Side-chain swaps in a nanobody modelled against ClpS

A methionine near the start of a helix lay at the heart of the nanobody's site on ClpS, the bacterial ATP-dependent Clp protease adapter protein. Nothing was measured in a laboratory; all structures and outcomes were computed.

Target sequence: MSPQHDFDPDTETLTADPELGEPRQYEVVLLNDDYTTMDFVVDVLMRYFNKNFAEAEDIMYQVHEQGSGVCGIYPFDIAESKVNQVIEHARANNYPLLCVLRPH

Starting nanobody: EVQLLESGGGEVQPGGSLRLSCAASGFTISDNWMSWYRQAPGKQREWVSTILVTGRISYAESVKGRFTISRDNAKNTLYLQMSSLRAEDTAVYYCAKSSAGGGLKSILGKSWGQGTLVTVKP

A model of the two together, with the target as the first chain:
Amino acid sequence: MSPQHDFDPDTETLTADPELGEPRQYEVVLLNDDYTTMDFVVDVLMRYFNKNFAEAEDIMYQVHEQGSGVCGIYPFDIAESKVNQVIEHARANNYPLLCVLRPH
Amino acid sequence: EVQLLESGGGEVQPGGSLRLSCAASGFTISDNWMSWYRQAPGKQREWVSTILVTGRISYAESVKGRFTISRDNAKNTLYLQMSSLRAEDTAVYYCAKSSAGGGLKSILGKSWGQGTLVTVKP
């Protein structure tokens, strides 16, 4: 039978994602605050995270009860883009809504 | 006192249509999220559709294209026009009100009507 052709190059995975072709996933998270309205939060979730009303409402209650809620899980570039869109939209409407990303 | 009174339910053949109404009193429907939910026998209550204060509308996937939510602010009445009805649409249908204007830390509960029965005969 064919010998092992596994010439595992000394390509170290120490400096990069060890799983080739599998991007690391990030959670996009909304944080509770005293000023942002429930209506605005539902609008954000429907507009930027493709949630229907029931899904958006569930996440809103999670933010209320737990202080934060996960809006979606995406590769880094998409997650960062979502965070930026949410913050820009919130500030344009004079809300202090916080949106962050974190490793899933 | 907040009151929601559903009407318009009944028996209908598959493919048929019904229009449900929810007469509201004690609050202004245009200042609130107004929703329809339904509960089939032995199942949990499920969301059907919502109209937001802004007028934005959302539907459950199972009813898109068949049901239309609307409101008449002058009559303070919410509607659900149902068409192309199927056996799985058989349920008690509930009107619900949720506050939209409170801050994120000030979540208010829902107010519910008593429900109106829709039966789609097989």

Numbering is sequential along each chain, without an antibody scheme. Residues belong to the binder unless marked as the target's.

The first mutant combined W33F, L104M and K105P. Trp33 in CDR1 covered a hydrophobic patch and hydrogen-bonded to target Asp39. In CDR3, Leu104 lay against target Asn32, Val41 and Val63, and Lys105 formed a salt bridge with target Asp34. This variant was predicted to be a far weaker binder than the start and could not be placed reliably. Losing the indole hydrogen bond or constraining the loop with proline may have contributed.

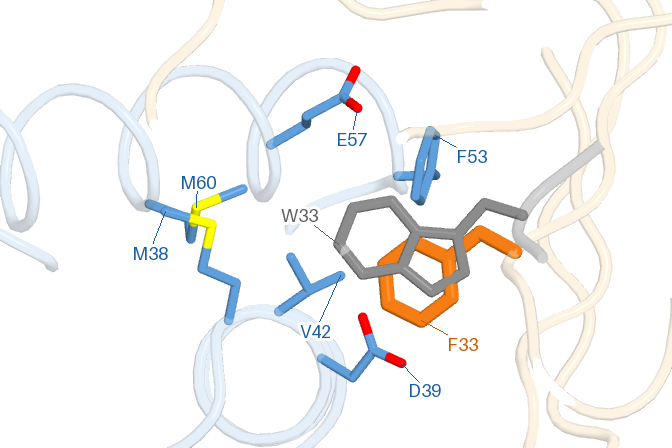
W33F near target Met38, Asp39 and Phe53, with the old side chain gray, the new orange and target residues blue. In every panel, a dashed line is a polar contact in that particular model; a bond that most other predictions lack is treated as absent in the text.

G101S and K105N altered CDR3, where Gly101 grazed target Thr37 and Lys105 paired with target Asp34. Introducing them improved predicted binding, and both were carried forward. Ser101 remained peripheral, while Asn105 hydrogen-bonded to target Asn32, Asp34 and His64, suggesting that an amide, both donor and acceptor, suited this polar edge.

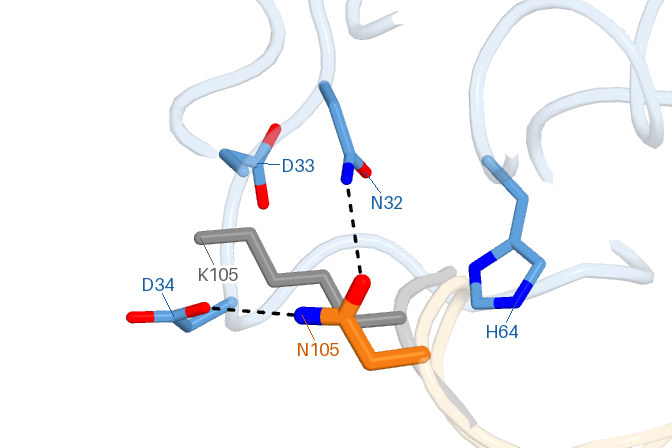
K105N beside target Asn32, Asp34 and His64.

R56F and L104W replaced CDR2's Arg56, salt-bridged to target Asp43, and Leu104, nestled against target Met38 and Val41. Predicted affinity sank far below that of the best design so far. No dependable pose emerged, perhaps because a charge pair was lost as bulk was added.

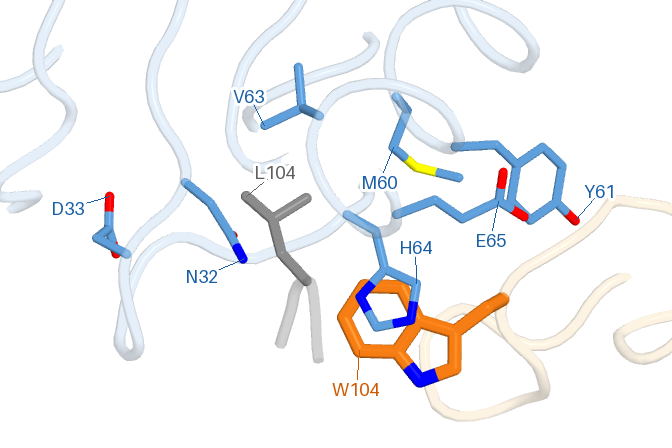
L104W laid onto the earlier pose, near target Asn32, Val63 and His64.

S35K and L108A changed CDR1's Ser35, which skimmed target Phe53, and CDR3's Leu108, which rested on target Met38 and Tyr61. With these swaps, the modelled complex was much weaker and its geometry uncertain. Alanine may have left hydrophobic surface uncovered, and lysine may have been costly to bury.

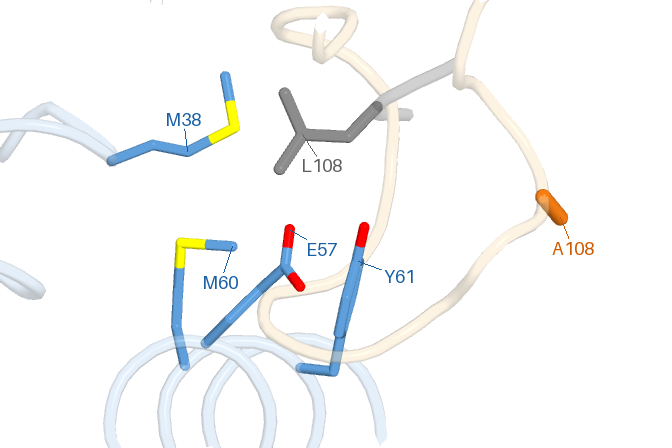
L108A laid onto the earlier pose, near target Met38 and Tyr61.

S106M and K110L fell in CDR3, where Ser106 brushed target Met38 and Lys110 formed a salt bridge with target Glu57. The model indicated a greatly weakened interface, with no settled arrangement. Leucine's inability to keep that charge pair was one plausible cause.

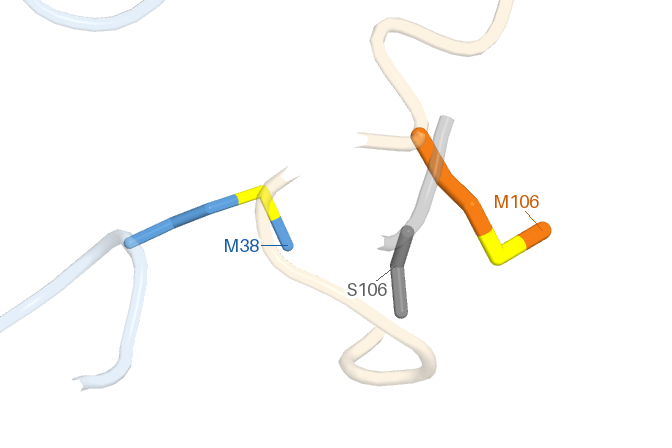
S106M laid onto the earlier pose, beside target Met38.

The next mutant carried R56L and S99L. Arg56 paired with target Asp43 but also approached the target's like-charged Arg47; Ser99 in CDR3 scarcely met target Met38. The pair was a predicted setback. Leu56 kept contact with target Met46, Leu99 added little, and Asn105 lost its hydrogen bond to target His64. The lost polar interactions probably outweighed a new contact between Leu104 and target Met60.

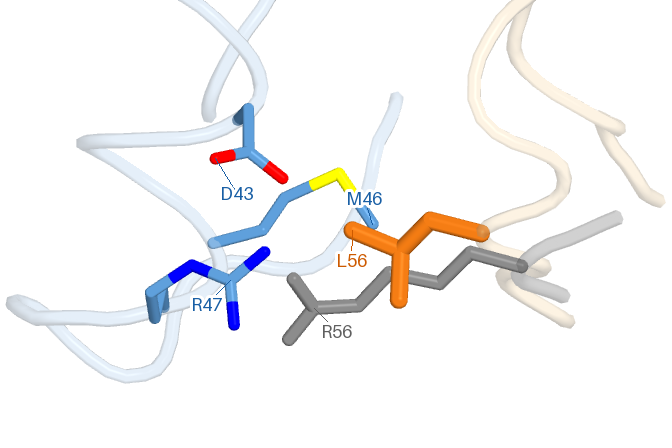
R56L beside target Asp43, Met46 and Arg47.

W33F, S35G and G103V came together. Trp33 bonded to target Asp39, Ser35 skimmed target Phe53, and CDR3's Gly103 lightly touched target Thr36 through Met38. The variant was a far weaker predicted binder than the best design so far, with no reliable placement. Phenylalanine cannot donate tryptophan's hydrogen bond, although this swap was not isolated.

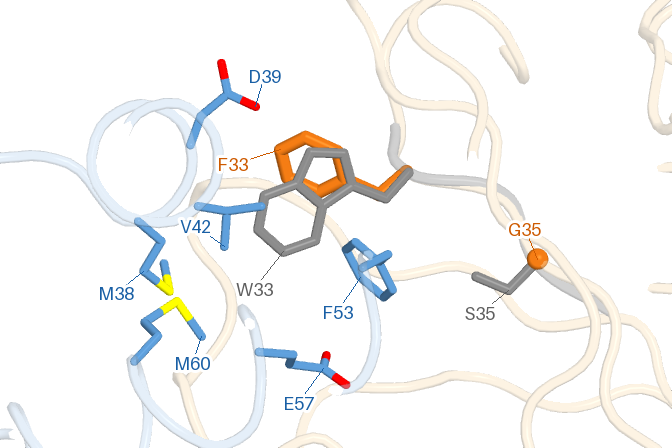
W33F and S35G laid onto the earlier pose, near target Asp39 and Phe53.

G102V, G103N and S106N changed CDR3, where the Gly102 backbone bonded to that of target Met38, and Gly103 and Ser106 made only glancing contacts. Introducing them produced no appreciable shift in predicted binding, and they were not kept. Val102 preserved the backbone bond and Asn103 bonded to the backbone of target Asp34, but Asn106 found no steady partner. Asn105 lost its bond to target His64, possibly offsetting the gain.

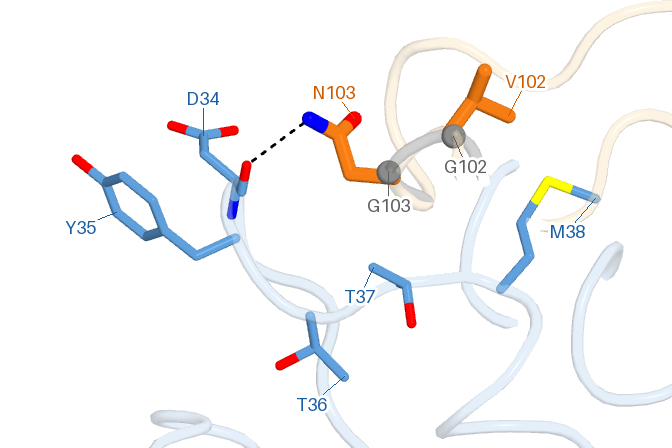
G103N and G102V along target Asp34 through Met38.

G102R and L108I replaced Gly102, backbone-bonded to target Met38, and Leu108, seated on target Met38 and Tyr61. Computed affinity fell far below that of the best design so far, and the pose was unresolved. Valine had been tolerated at position 102, so arginine's length or charge, or isoleucine's branching, seemed likelier causes than the mere loss of glycine.

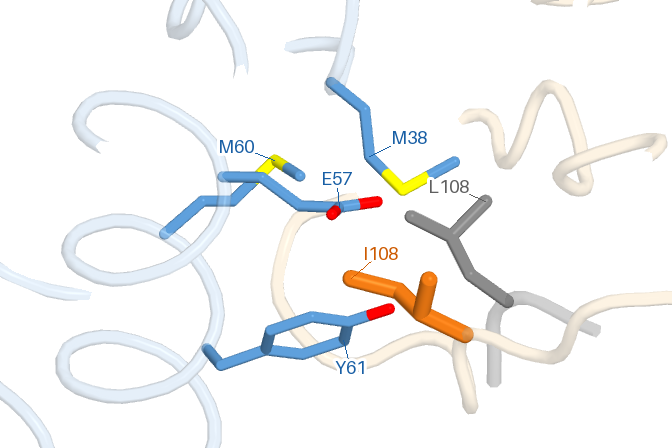
L108I beside target Met38 and Tyr61.

T50R and L104K altered CDR2's Thr50, which leaned on target Phe53, and Leu104, beside target Met38 and Val41. With both present, the predicted complex was much weaker and poorly defined. Burying charges against these nonpolar residues was probably unfavorable.

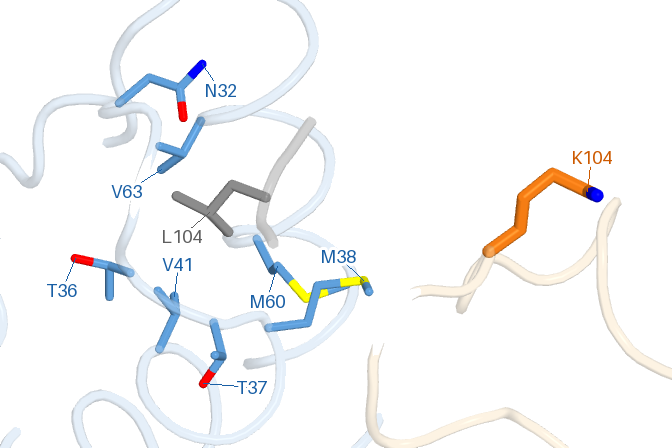
L104K laid onto the earlier pose, near target Met38, Val41 and Val63.

L52I and Y59F lay in CDR2, where Leu52 contacted target Met46 and Tyr59 grazed target Asn52. The model reported a severely weakened interface and offered no trustworthy pose. The contacts did not explain so large an effect from such conservative swaps.

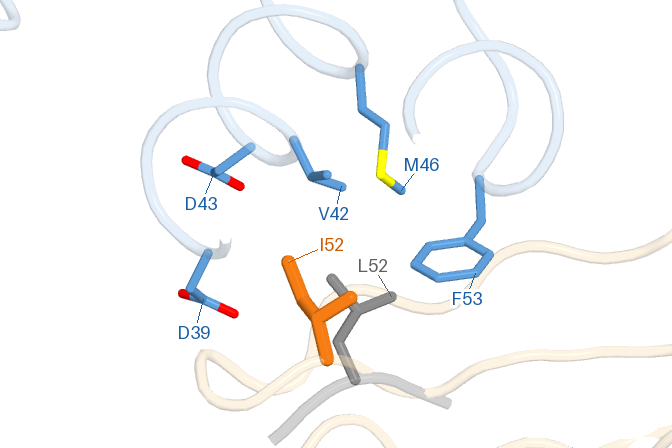
L52I near target Val42, Met46 and Phe53.

G103P and L108V replaced Gly103, loosely alongside target Thr36 through Met38, and Leu108, on target Met38 and Tyr61. The pair was a predicted improvement and was carried forward. Pro103 extended its light contacts to target Asp34 and Tyr35, while Val108 only brushed target Tyr61. Leu104 traded target Asn32 for target Met60 and Val63. Proline may have stiffened the loop in a suitable shape.

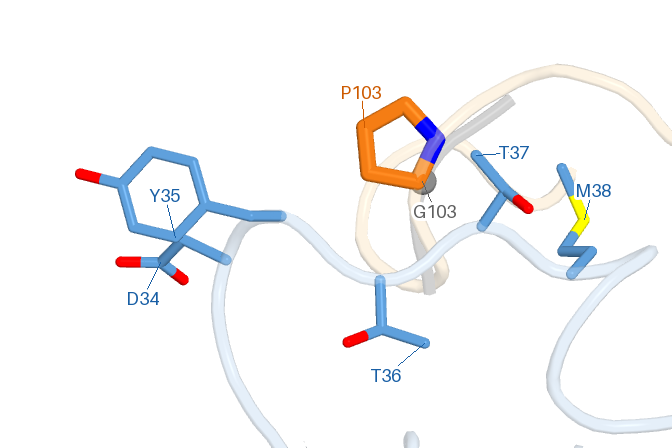
G103P along target Asp34 through Met38.

T54S and R56L in CDR2 were combined with the reversion V108L. Thr54 had no steady partner, Arg56 lay by target Asp43 and Arg47, and Val108 grazed target Tyr61. This variant was a stronger predicted binder than the best design so far and replaced it. Ser54 hydrogen-bonded to target Asp43 and Arg47, Leu56 lay against target Met46 and Arg47, and Leu108 regained its earlier contacts. Leu52 and Val53 gained packing, though Leu104 lost some. R56L had been unfavorable alongside S99L; here serine may have compensated for the missing salt bridge.

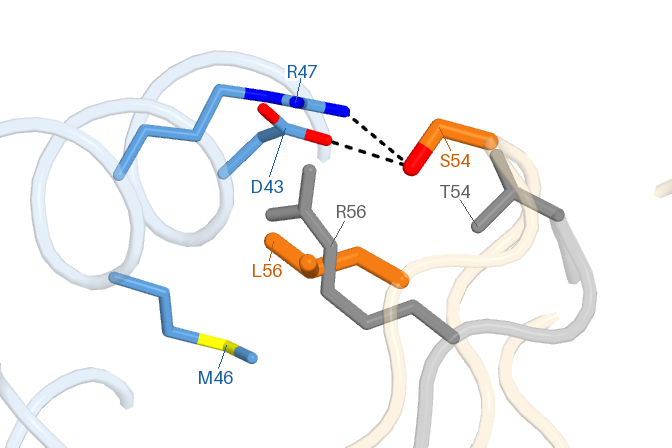
R56L and T54S beside target Asp43, Met46 and Arg47.

T50N and L56G changed Thr50, against target Phe53, and Leu56, against target Met46 and Arg47. Introducing them brought a steep decline in predicted binding and left the orientation uncertain. A more polar side chain at one position and none at the other probably eroded nonpolar packing.

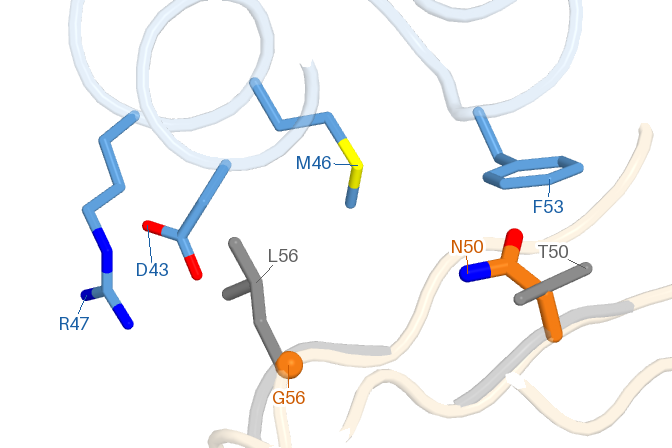
L56G and T50N laid onto the earlier pose, near target Met46, Arg47 and Phe53.

A100T, L104W and I107L all fell in CDR3. Ala100 and Leu104 made backbone bonds to target Asp39 and Thr36, respectively, and Ile107 just reached target Met38. Expected affinity dropped far below that of the best design so far. Trp104 made broad contacts, including target Leu31 and Leu97, and Leu107 met target His64. However, Thr100 lacked the backbone bond, and CDR2 lost contacts with target Asp43 and Arg47. Added bulk may have shifted the binder.

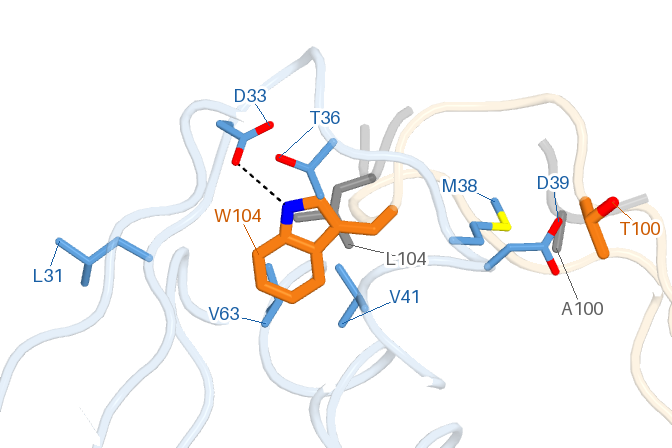
L104W and A100T near target Leu31, Thr36, Asp39 and Val41.

N105S and I107L replaced Asn105, bonded to target Asp34, and Ile107, at the fringe of target Met38. With these swaps, the computed complex was much weaker. Ser105 bonded to target Asn32 through Asp34 and His64, and Leu107 met target Tyr61 and His64, yet the same CDR2 contacts disappeared. Both I107L mutants shared that loss, which suggested a role for this swap without proving it.

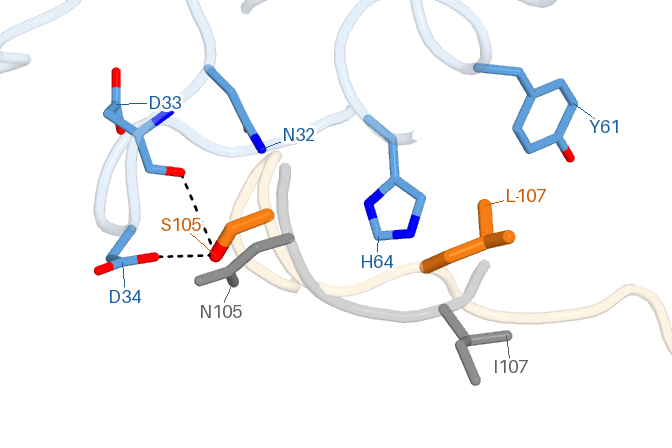
N105S and I107L near target Asp34, Tyr61 and His64.

T50Y and L108I altered Thr50, on target Phe53, and Leu108, on target Met38 and Tyr61. The model indicated a far weaker interface with no credible pose. Tyrosine may have crowded target Phe53, or isoleucine may have fitted poorly.

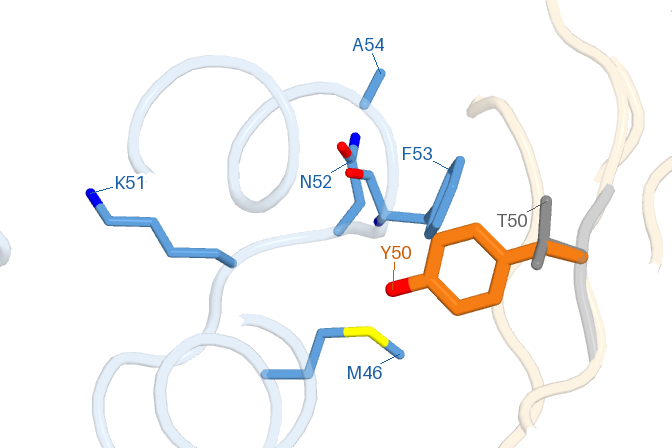
T50Y laid onto the earlier pose, near target Asn52 and Phe53.

The best design overall carried T54S, R56L, G101S, G103P and K105N. It was predicted to bind far better than the start, with a confidently modelled interface.

Final nanobody: EVQLLESGGGEVQPGGSLRLSCAASGFTISDNWMSWYRQAPGKQREWVSTILVSGLISYAESVKGRFTISRDNAKNTLYLQMSSLRAEDTAVYYCAKSSASGPLNSILGKSWGQGTLVTVKP

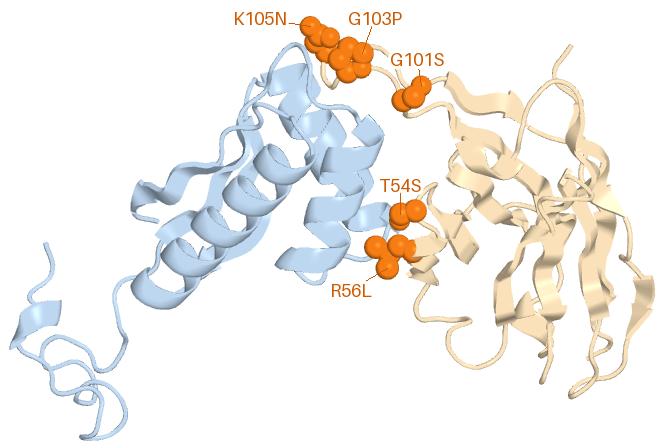
The final complex, with the target pale blue, the binder pale orange and side chains that differ from the start as orange spheres.

The predictions favored closely fitted, largely nonpolar side chains over the target's helices: Trp33, Trp47, Thr50 and Leu52 around target Phe53, Leu104 against target Val41, and Leu108 on target Met38 and Tyr61. Leu56 was favored on target Met46 when Ser54 supplied hydrogen bonds nearby. In CDR3, they favored backbone bonds from Ala100, Gly102 and Leu104, proline at 103, an amide at 105 facing target Asp34, and a positive charge at 110 facing target Glu57.

Because swaps came in groups, individual preferences remained inferences. The predictions disfavored mutants with phenylalanine at 33, charge or aromatic bulk at 50 or 104, isoleucine at 52 or 108, or leucine at 107, and they did not reward extra CDR3 contacts gained at the expense of CDR2.